# Side-chain swaps in a nanobody against a ribonuclease P protein

The target is the protein component of ribonuclease P, the enzyme that trims precursor tRNAs, from an unclassified member of the Elusimicrobiota. Its site combines a helical surface with neighbouring strands and loops, and the binder is a 113-residue nanobody.

Target sequence: MGLSRLNRLTKSDNFAKIKKSKRCRKFLSGGFVFYICPNGKSVSRMSVVCSSKLGDACKRNRLKRLVHEIFRLNHTRFLQNADIIVIPQKEVIPSVNYRYVEKYFLEAFQKAGVIRMEPQMNADGHR

Starting design: EVQLVESGGGVVQPGGSLRLSCVASRIIFRLPLVAWYRQTPGNQRDWLATIAIDGATLYADSVKGRFTVSRDNAKNTVYLQMNSLRPEDTALYYCRDVPYDYWGQGTLVTVSS

Backbone model:
């Protein structure tokens, strides 16, 4: 369940410059710090920056896989392509599962305006 | 717009125990991820422990074995049980809703002889 190389931000990309771009927005959601920065390119790109202080390699790799999967499943919905940098806080470690990560990533993407809000279905039509 | 409320602070002698409580002010009664912190004057807030909705926990090394975080989901309440208290545990204690970064006003714990 890996992320395509075209959708990866790597060490060769200048993360500091991306974070400082005027269009870049910073959010805290779900215990993750997001930088969501429209990029004007033909693809969206993402990186997960895990400190070694978050735990052992196993926990970091599991978290990275979940984050990559959520991005992979949703980046084609983006209204504009963006570079995304995700920095998990250590407090999030006990809660890491697919449903938790999905909820807060989609909220961040919606808040940043890179995806539209999904309609909420109920009998009175509230979204 | 959610306010957390801590309670249970007070004055206790060294070696004593206290139990702190954390509740949300609104009926957003799922506290999916709650963390406890403490702060002394002039210092940053120190993280102590985190608990997820399913009861999974993580502790700072400084409090392992003495502090226990727990929750009662029927009461939508998170607790911090503090045992074997020391003067260095004197601080203002906060709970935080991690997903949305909501904080309480804090509850004061004083450990003194």
């Amino acid at each position: 369940m890996g992320l395509s190389r075209l959708n990866r931000l790597t060490k060769s990309d200048n993360f500091a410059k991306i974070k400082k771009s005027k269009r870049c927005r910073k959010f805290l959601s779900g215990g993750f710090v997001f930088y969501i920065c429209p990029n004007g390119k033909s693809v969206s790109r993402m990186s997960v920056v895990c400190s070694s202080k978050l735990g052992d390699a196993c926990k970091r790799n599991r978290l990275k896989r979940l984050v990559h999967e959520i991005f992979r499943l949703n980046h084609t919905r983006f209204l504009q392509n963006a570079d995304i940098i995700v920095i998990p806080q250590k407090e999030v470690i006990p809660s890491v599962n697919y449903r938790y990560v999905e909820k807060y990533f989609l909220e961040a993407f919606q808040k940043a305006g890179v995806i539209r809000m999904e309609p909420q279905m109920n009998a009175d039509g509230h979204r | 717009e959610v306010q957390l409320v801590e309670s249970g602070g007070g004055v206790v002698q060294p070696g004593g125990s206290l139990r702190l409580s954390c509740v949300a002010s609104r009926i957003i009664f799922r506290l999916p991820l709650v963390a406890w912190y403490r702060q002394t004057p002039g210092n940053q807030r120190d993280w102590l422990a985190t608990i997820a909705i399913d009861g999974a926990t993580l502790y700072a090394d400084s409090v392992k074995g003495r502090f226990t975080v727990s929750r009662d989901n029927a009461k939508n309440t998170v607790y911090l049980q503090m045992n074997s208290l020391r003067p260095e545990d004197t601080a203002l204690y906060y709970c935080r809703d991690v997903p949305y970064d909501y904080w309480g006003q804090g509850t004061l714990v004083t450990v003194s002889s």

Residues are numbered sequentially along each chain, without an antibody numbering scheme. All structures are predicted, and every outcome comes from comparing computed interfaces rather than from measurement.

In the starting model, target E91 forms a salt bridge with binder R96 and a hydrogen bond with framework Y37, while binder W47, T50 and V98 surround it. CDR2 covers target P94 and S95, and CDR3 reaches target L28, G30, Y104 and E107. Both chains have a tyrosine at position 100. Swaps are always in the binder, and each step is compared with the working design, the best one so far.

## Y100→F

Binder Y100, in CDR3, lies against target Y104 and E107 and hydrogen-bonds to the latter. Phenylalanine keeps the ring and removes the hydroxyl. The change seems to hurt predicted binding greatly. The variant cannot be placed reliably on the target, which suggests that the hydroxyl, a natural donor to a carboxylate, helps anchor the loop. The starting design is kept.

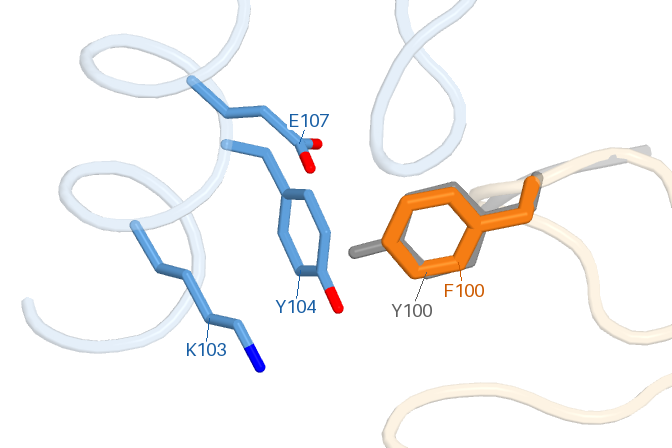
Y100→F, with the old side chain in gray, the new one in orange, and target K103, Y104 and E107 in blue. Throughout, dashed lines are the polar contacts of just the one model drawn; the discussion ignores those that don't recur across predictions.

## L33→F/A52→S/D54→M

L33 in CDR1 contacts target V92 and S95. In CDR2, A52 rests on target P94 and S95, and D54 grazes P94. The variant shows sharply reduced predicted binding and is dropped. No dependable arrangement emerges. A bulkier ring at 33 or a polar group at 52 might disturb close packing, but the swaps cannot be judged separately.

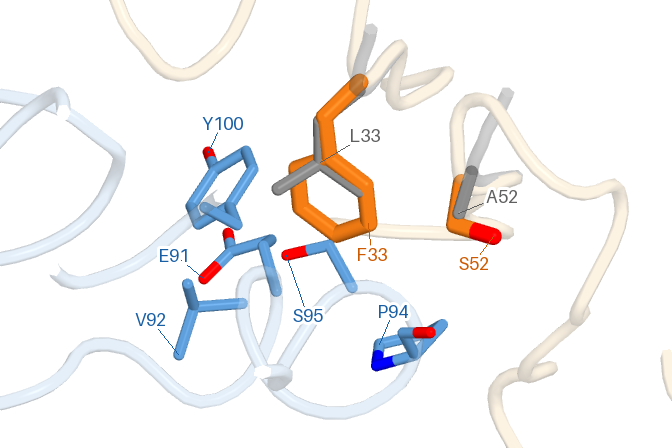
L33→F/A52→S laid onto the earlier pose, with target E91, V92, P94, S95 and Y100.

## I28→Y/F29→Y/L33→P

Of these CDR1 residues, only L33 touches the target consistently, at V92 and S95. Provided all three swaps are present, the binder's hold is predicted to tighten, and this variant becomes the working design.

P33 now meets target Y100, the new tyrosines make no lasting contact, and binder A56 eases away from target P94. Proline often sits well against aromatic rings and restricts backbone motion, so it may both pack and steady the loop. The tyrosines could also contribute indirectly, and the credit belongs to the set.

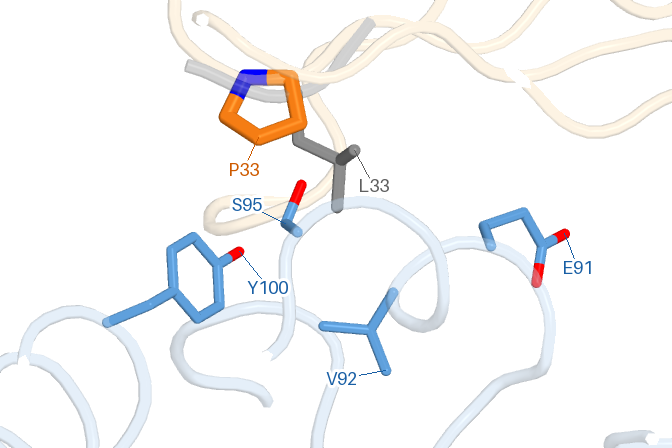
L33→P beside target E91, V92, S95 and Y100.

## R96→G/P99→K/Y100→A

In CDR3, R96 pairs with target E91 and hydrogen-bonds to Q89. Binder P99 touches target Y104 and shares a backbone hydrogen bond with G30, while binder Y100 engages target Y104 and E107. The change seems to hurt modelled binding severely and is discarded. The binder has no settled position, plausibly because a charge pair, a backbone constraint and an aromatic contact are removed together.

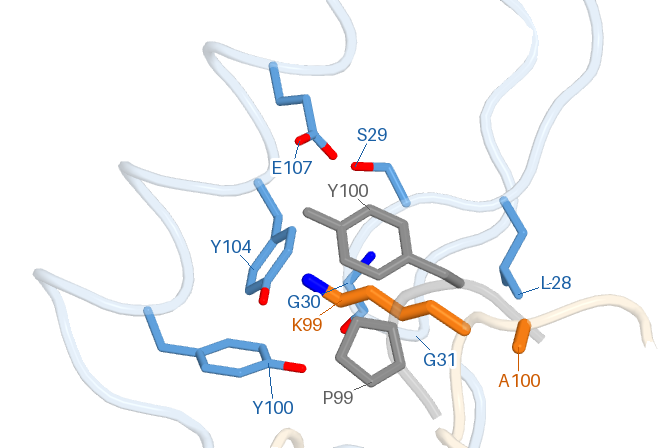
P99→K/Y100→A laid onto the earlier pose, with target L28, G30, Y100, Y104 and E107.

## V98→L

V98 in CDR3 sits against target E91. The leucine variant shows much weaker predicted binding, so valine stays. Its placement is too uncertain to reveal new contacts. Leucine is also hydrophobic, but it is longer and branches farther from the backbone, so the loss suggests that shape matters here.

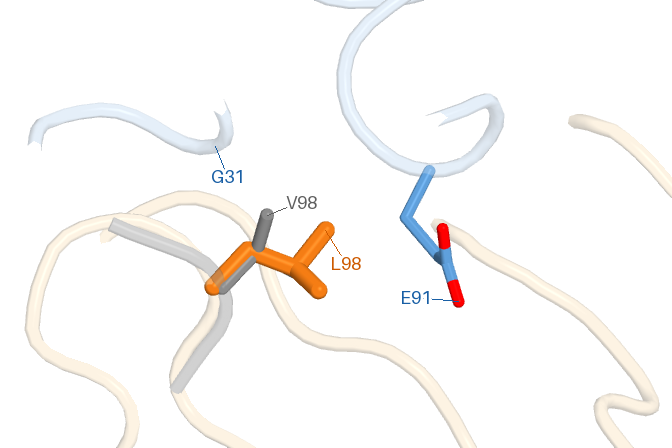
V98→L laid onto the earlier pose, near target G31 and E91.

## L58→G/Y100→K/D101→N

L58 in CDR2 covers target P94, binder Y100 engages target Y104 and E107, and D101 in CDR3 touches target L28. With these swaps present, the hold is expected to loosen greatly, and none is retained. The model finds no trustworthy complex. Lysine could in principle pair with target E107, but any such attraction appears insufficient to offset what the set removes.

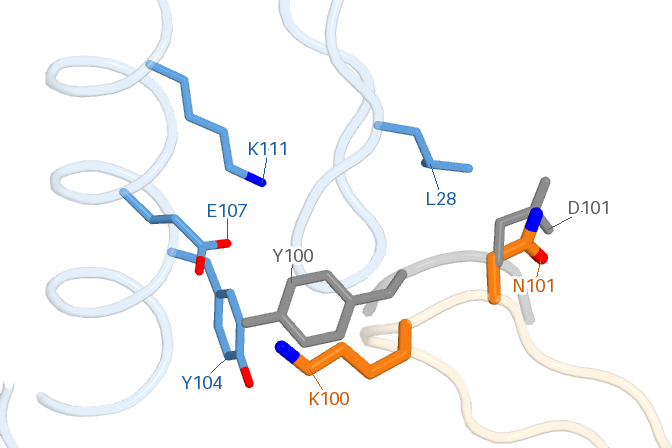
Y100→K/D101→N with target L28, Y104, E107 and K111.

## Y100→N

A short amide replaces the binder tyrosine that contacts target Y104 and E107. The change seems to hurt predicted binding badly, and tyrosine is kept. N100 makes no persistent contact with the target. Although asparagine can donate hydrogen bonds, it probably lacks the reach and broad surface needed here.

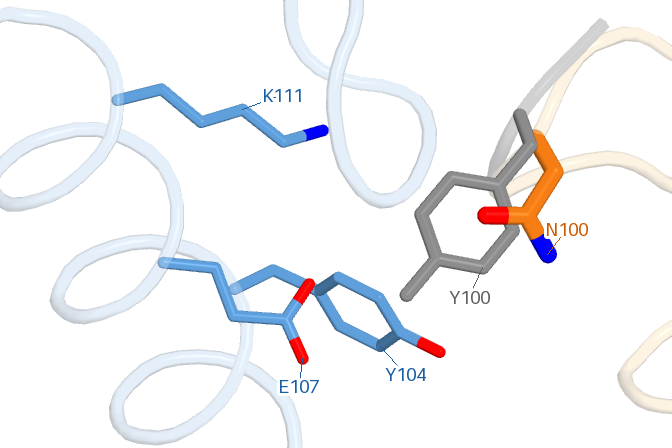
Y100→N with target Y104, E107 and K111.

## P33→L/A56→S/D101→N

Binder P33 rests against target Y100, A56 in CDR2 skims target P94, and binder D101 contacts target L28. The variant shows reduced predicted binding and is set aside. L33 returns to target V92 and S95, S56 settles against P94, and N101 keeps the L28 contact. Losing the contact with target Y100 is a plausible cause, consistent with the earlier gain, although position 33 again changes in company.

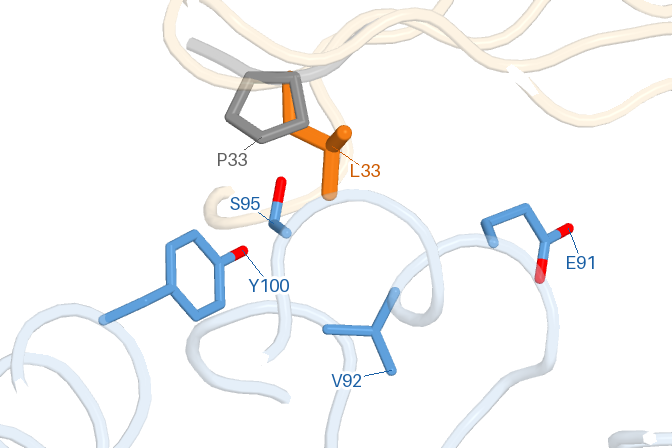
P33→L beside target E91, V92, S95 and Y100.

## Y100→F with the altered CDR1

Binder Y100 still touches target Y104 and bonds to E107, and its hydroxyl is now removed in a design carrying Y28, Y29 and P33. Provided phenylalanine is present, the modelled hold loosens markedly, so the swap is rejected. Again no reliable placement results. The apparent need for the hydroxyl persists with either version of CDR1.

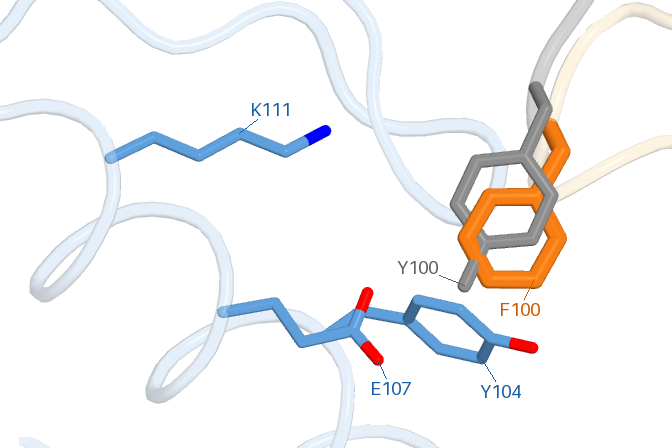
Y100→F with target Y104, E107 and K111.

## P32→E

P32 in CDR1 has no regular partner on the target. Glutamate brings a longer, negatively charged side chain. The change seems to help predicted binding, and E32 joins the working design.

E32 forms a salt bridge with target K103 and both hydrogen-bonds to and lies against target Y104. Neighbouring binder P33 also gains contact with target S95. Because the swap stands alone, the improvement can be assigned to it. The likely reason is that a carboxylate complements both the lysine's charge and the tyrosine's hydroxyl, bringing an unused position into the interface.

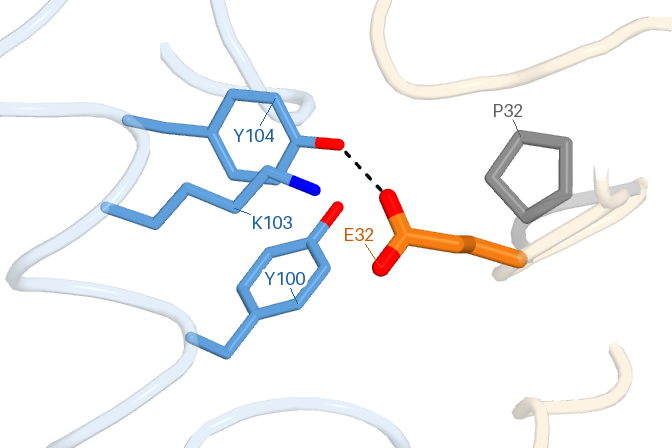
P32→E with target Y100, K103 and Y104.

## R30→L/T57→Y/Y100→D

R30 in CDR1 makes no sustained contact, T57 in CDR2 brushes target P94, and binder Y100 meets target Y104 and E107. The variant shows greatly reduced computed binding and is not kept. Its position is unresolved. Aspartate would remove the ring and put negative charge near target E107, a likely penalty, though the other swaps may add to it.

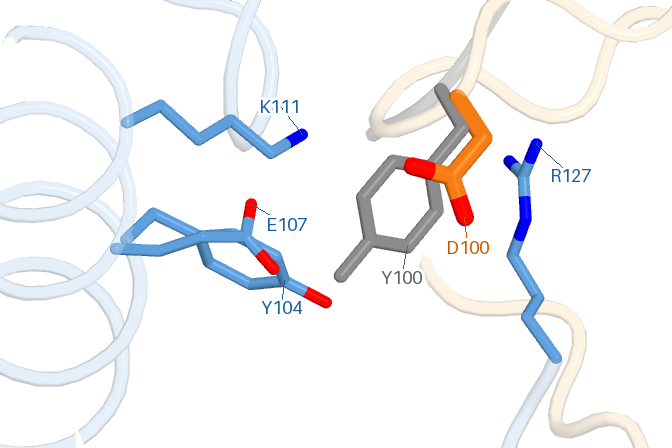
Y100→D laid onto the earlier pose, with target Y104, E107, K111 and R127.

## Y100→I

A branched hydrocarbon replaces the binder ring that lies against target Y104 and bonds to E107. With isoleucine present, the hold is predicted to loosen drastically, and the working design stands. No convincing complex forms in the model. As with phenylalanine, hydrophobic character alone appears unable to replace tyrosine.

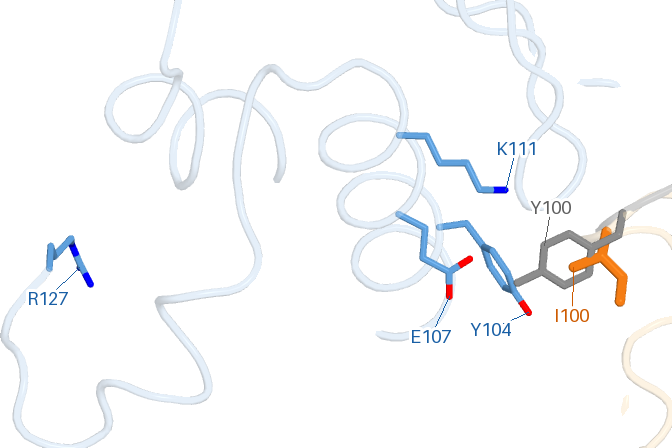
Y100→I with target Y104, E107, K111 and R127.

## Y28→I/E32→R/P33→I

In CDR1, Y28 has no stable contact, E32 engages target K103 and Y104, and P33 touches target S95 and Y100. The change seems to hurt predicted binding heavily and is discarded. New contacts cannot be read with confidence. Arginine would face the like-charged target K103, making repulsion a reasonable explanation, but the loss of proline may matter too.

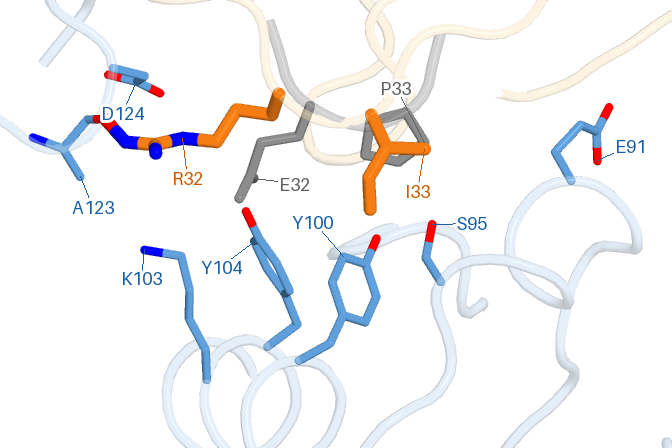
E32→R/P33→I with target E91, S95, Y100, K103 and Y104.

## E32→I

Binder E32, the partner of target K103 and Y104, changes here on its own. The isoleucine variant shows far weaker predicted binding, so glutamate remains. The binder's orientation becomes uncertain. Isoleucine offers neither a charge nor a side-chain hydrogen bond, which supports the inference that this patch rewards the carboxylate's chemistry.

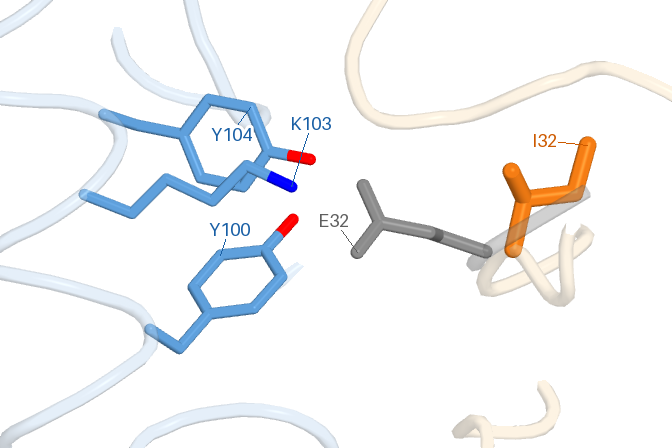
E32→I with target Y100, K103 and Y104.

## E32→H/P33→Q/T57→M

Binder E32 and P33 together span target S95, Y100, K103 and Y104, while binder T57 lightly touches target P94. Provided these swaps are present, the hold is expected to loosen sharply, and none is carried forward. The model settles on no clear arrangement. Mostly neutral histidine would be a poor substitute in the salt bridge, and glutamine would relax the backbone, but their separate effects are unknown.

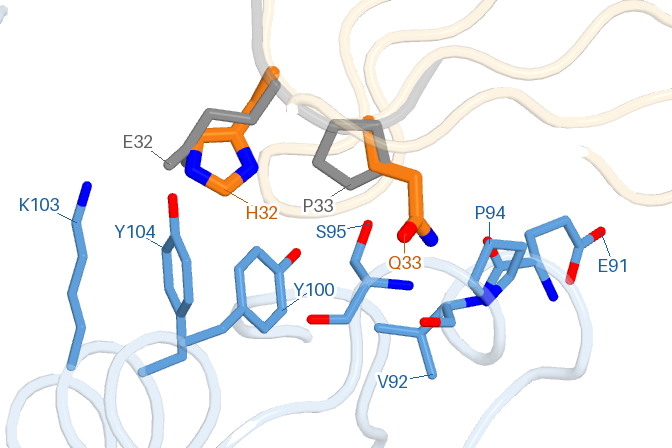
E32→H/P33→Q laid onto the earlier pose, with target V92, S95, Y100, K103 and Y104.

## Y28→N/A56→F/D101→V

Binder Y28 lacks a steady partner, A56 rests on target P94 in the working design, and D101 meets target L28. The change seems to hurt modelled binding greatly and is dropped. Without a reliable placement, the contacts cannot identify the cause. One possibility is that phenylalanine crowds target P94 where alanine fits.

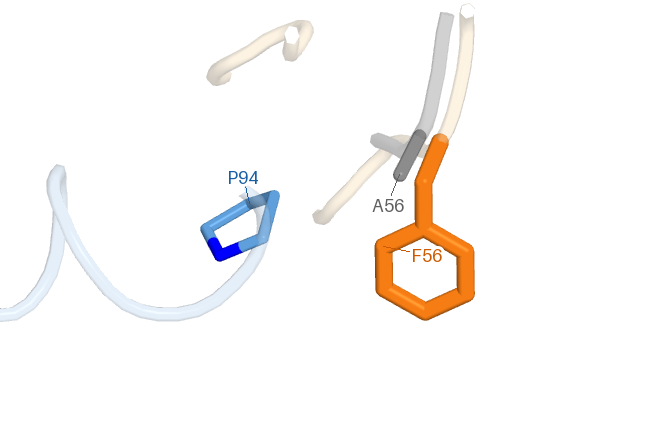
A56→F beside target P94.

## Y28→W/V98→I/Y102→E

Binder Y28 makes no consistent contact, V98 adjoins target E91, and Y102 in CDR3 just reaches target R127. The variant shows much reduced predicted binding and is not adopted.

I98 still contacts target E91, while W28 and E102 find no lasting partners. Binder T50 gains a hydrogen bond to the E91 backbone, and binder A35 loses its contact with that residue. These modest shifts do not explain so large a loss.

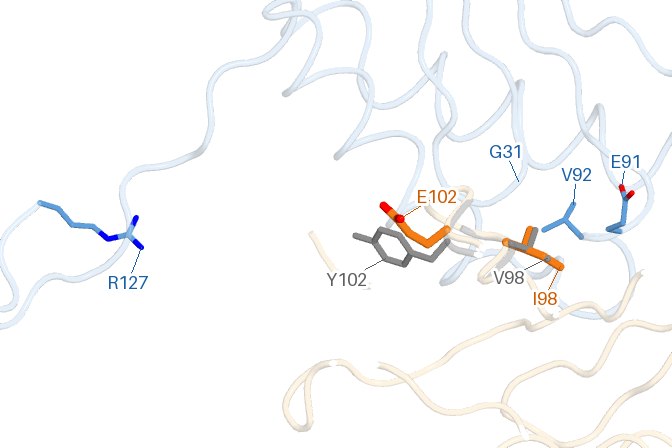
V98→I/Y102→E with target G31, E91, V92 and R127.

## R30→H/T57→Q/R96→L

Binder R30 has no regular contact and T57 only grazes target P94, whereas R96 bonds to target Q89 and pairs with E91. With these swaps present, the predicted hold loosens severely, leaving the working design unchanged. No credible placement emerges. Leucine cannot supply arginine's polar interactions, which is the likeliest explanation, although that swap is never made alone.

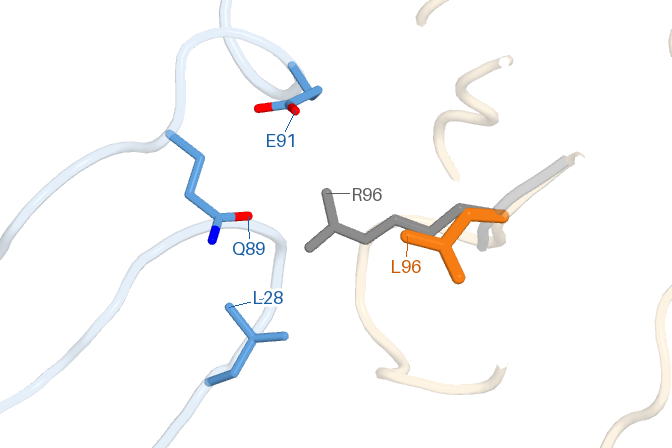
R96→L laid onto the earlier pose, with target L28, Q89 and E91.

## The design carrying I28→Y/F29→Y/P32→E/L33→P

The best design overall combines the two retained steps, both in CDR1. It is predicted to bind far better than the start, with moderate confidence in its modelled interface.

Final design: EVQLVESGGGVVQPGGSLRLSCVASRIYYRLEPVAWYRQTPGNQRDWLATIAIDGATLYADSVKGRFTVSRDNAKNTVYLQMNSLRPEDTALYYCRDVPYDYWGQGTLVTVSS

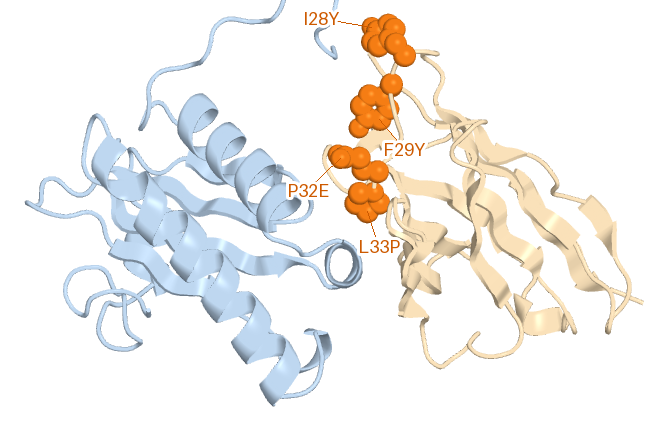
The whole final complex, with the target in pale blue, the binder in pale orange, and side chains that differ from the start as orange spheres.

The predictions favor a binder that matches the site's charged residues with specific partners. The clearest evidence is for tyrosine at binder position 100, against target Y104 and E107, and glutamate at 32, against target K103 and Y104. Around target E91, they favor a compact valine at 98 and, on evidence from combined swaps, arginine at 96. Binder A35, Y37, W47 and T50 complete that enclosure but are untested.

Proline at 33, facing target S95 and Y100, is favored only as part of a set. The same caution applies to binder P99 against target G30, binder D101 against target L28, and the nonpolar A52, A56 and L58 over target P94. The predictions argue against replacing binder Y100, even with phenylalanine, against a hydrophobic or positive side chain in place of E32, and against enlarging V98.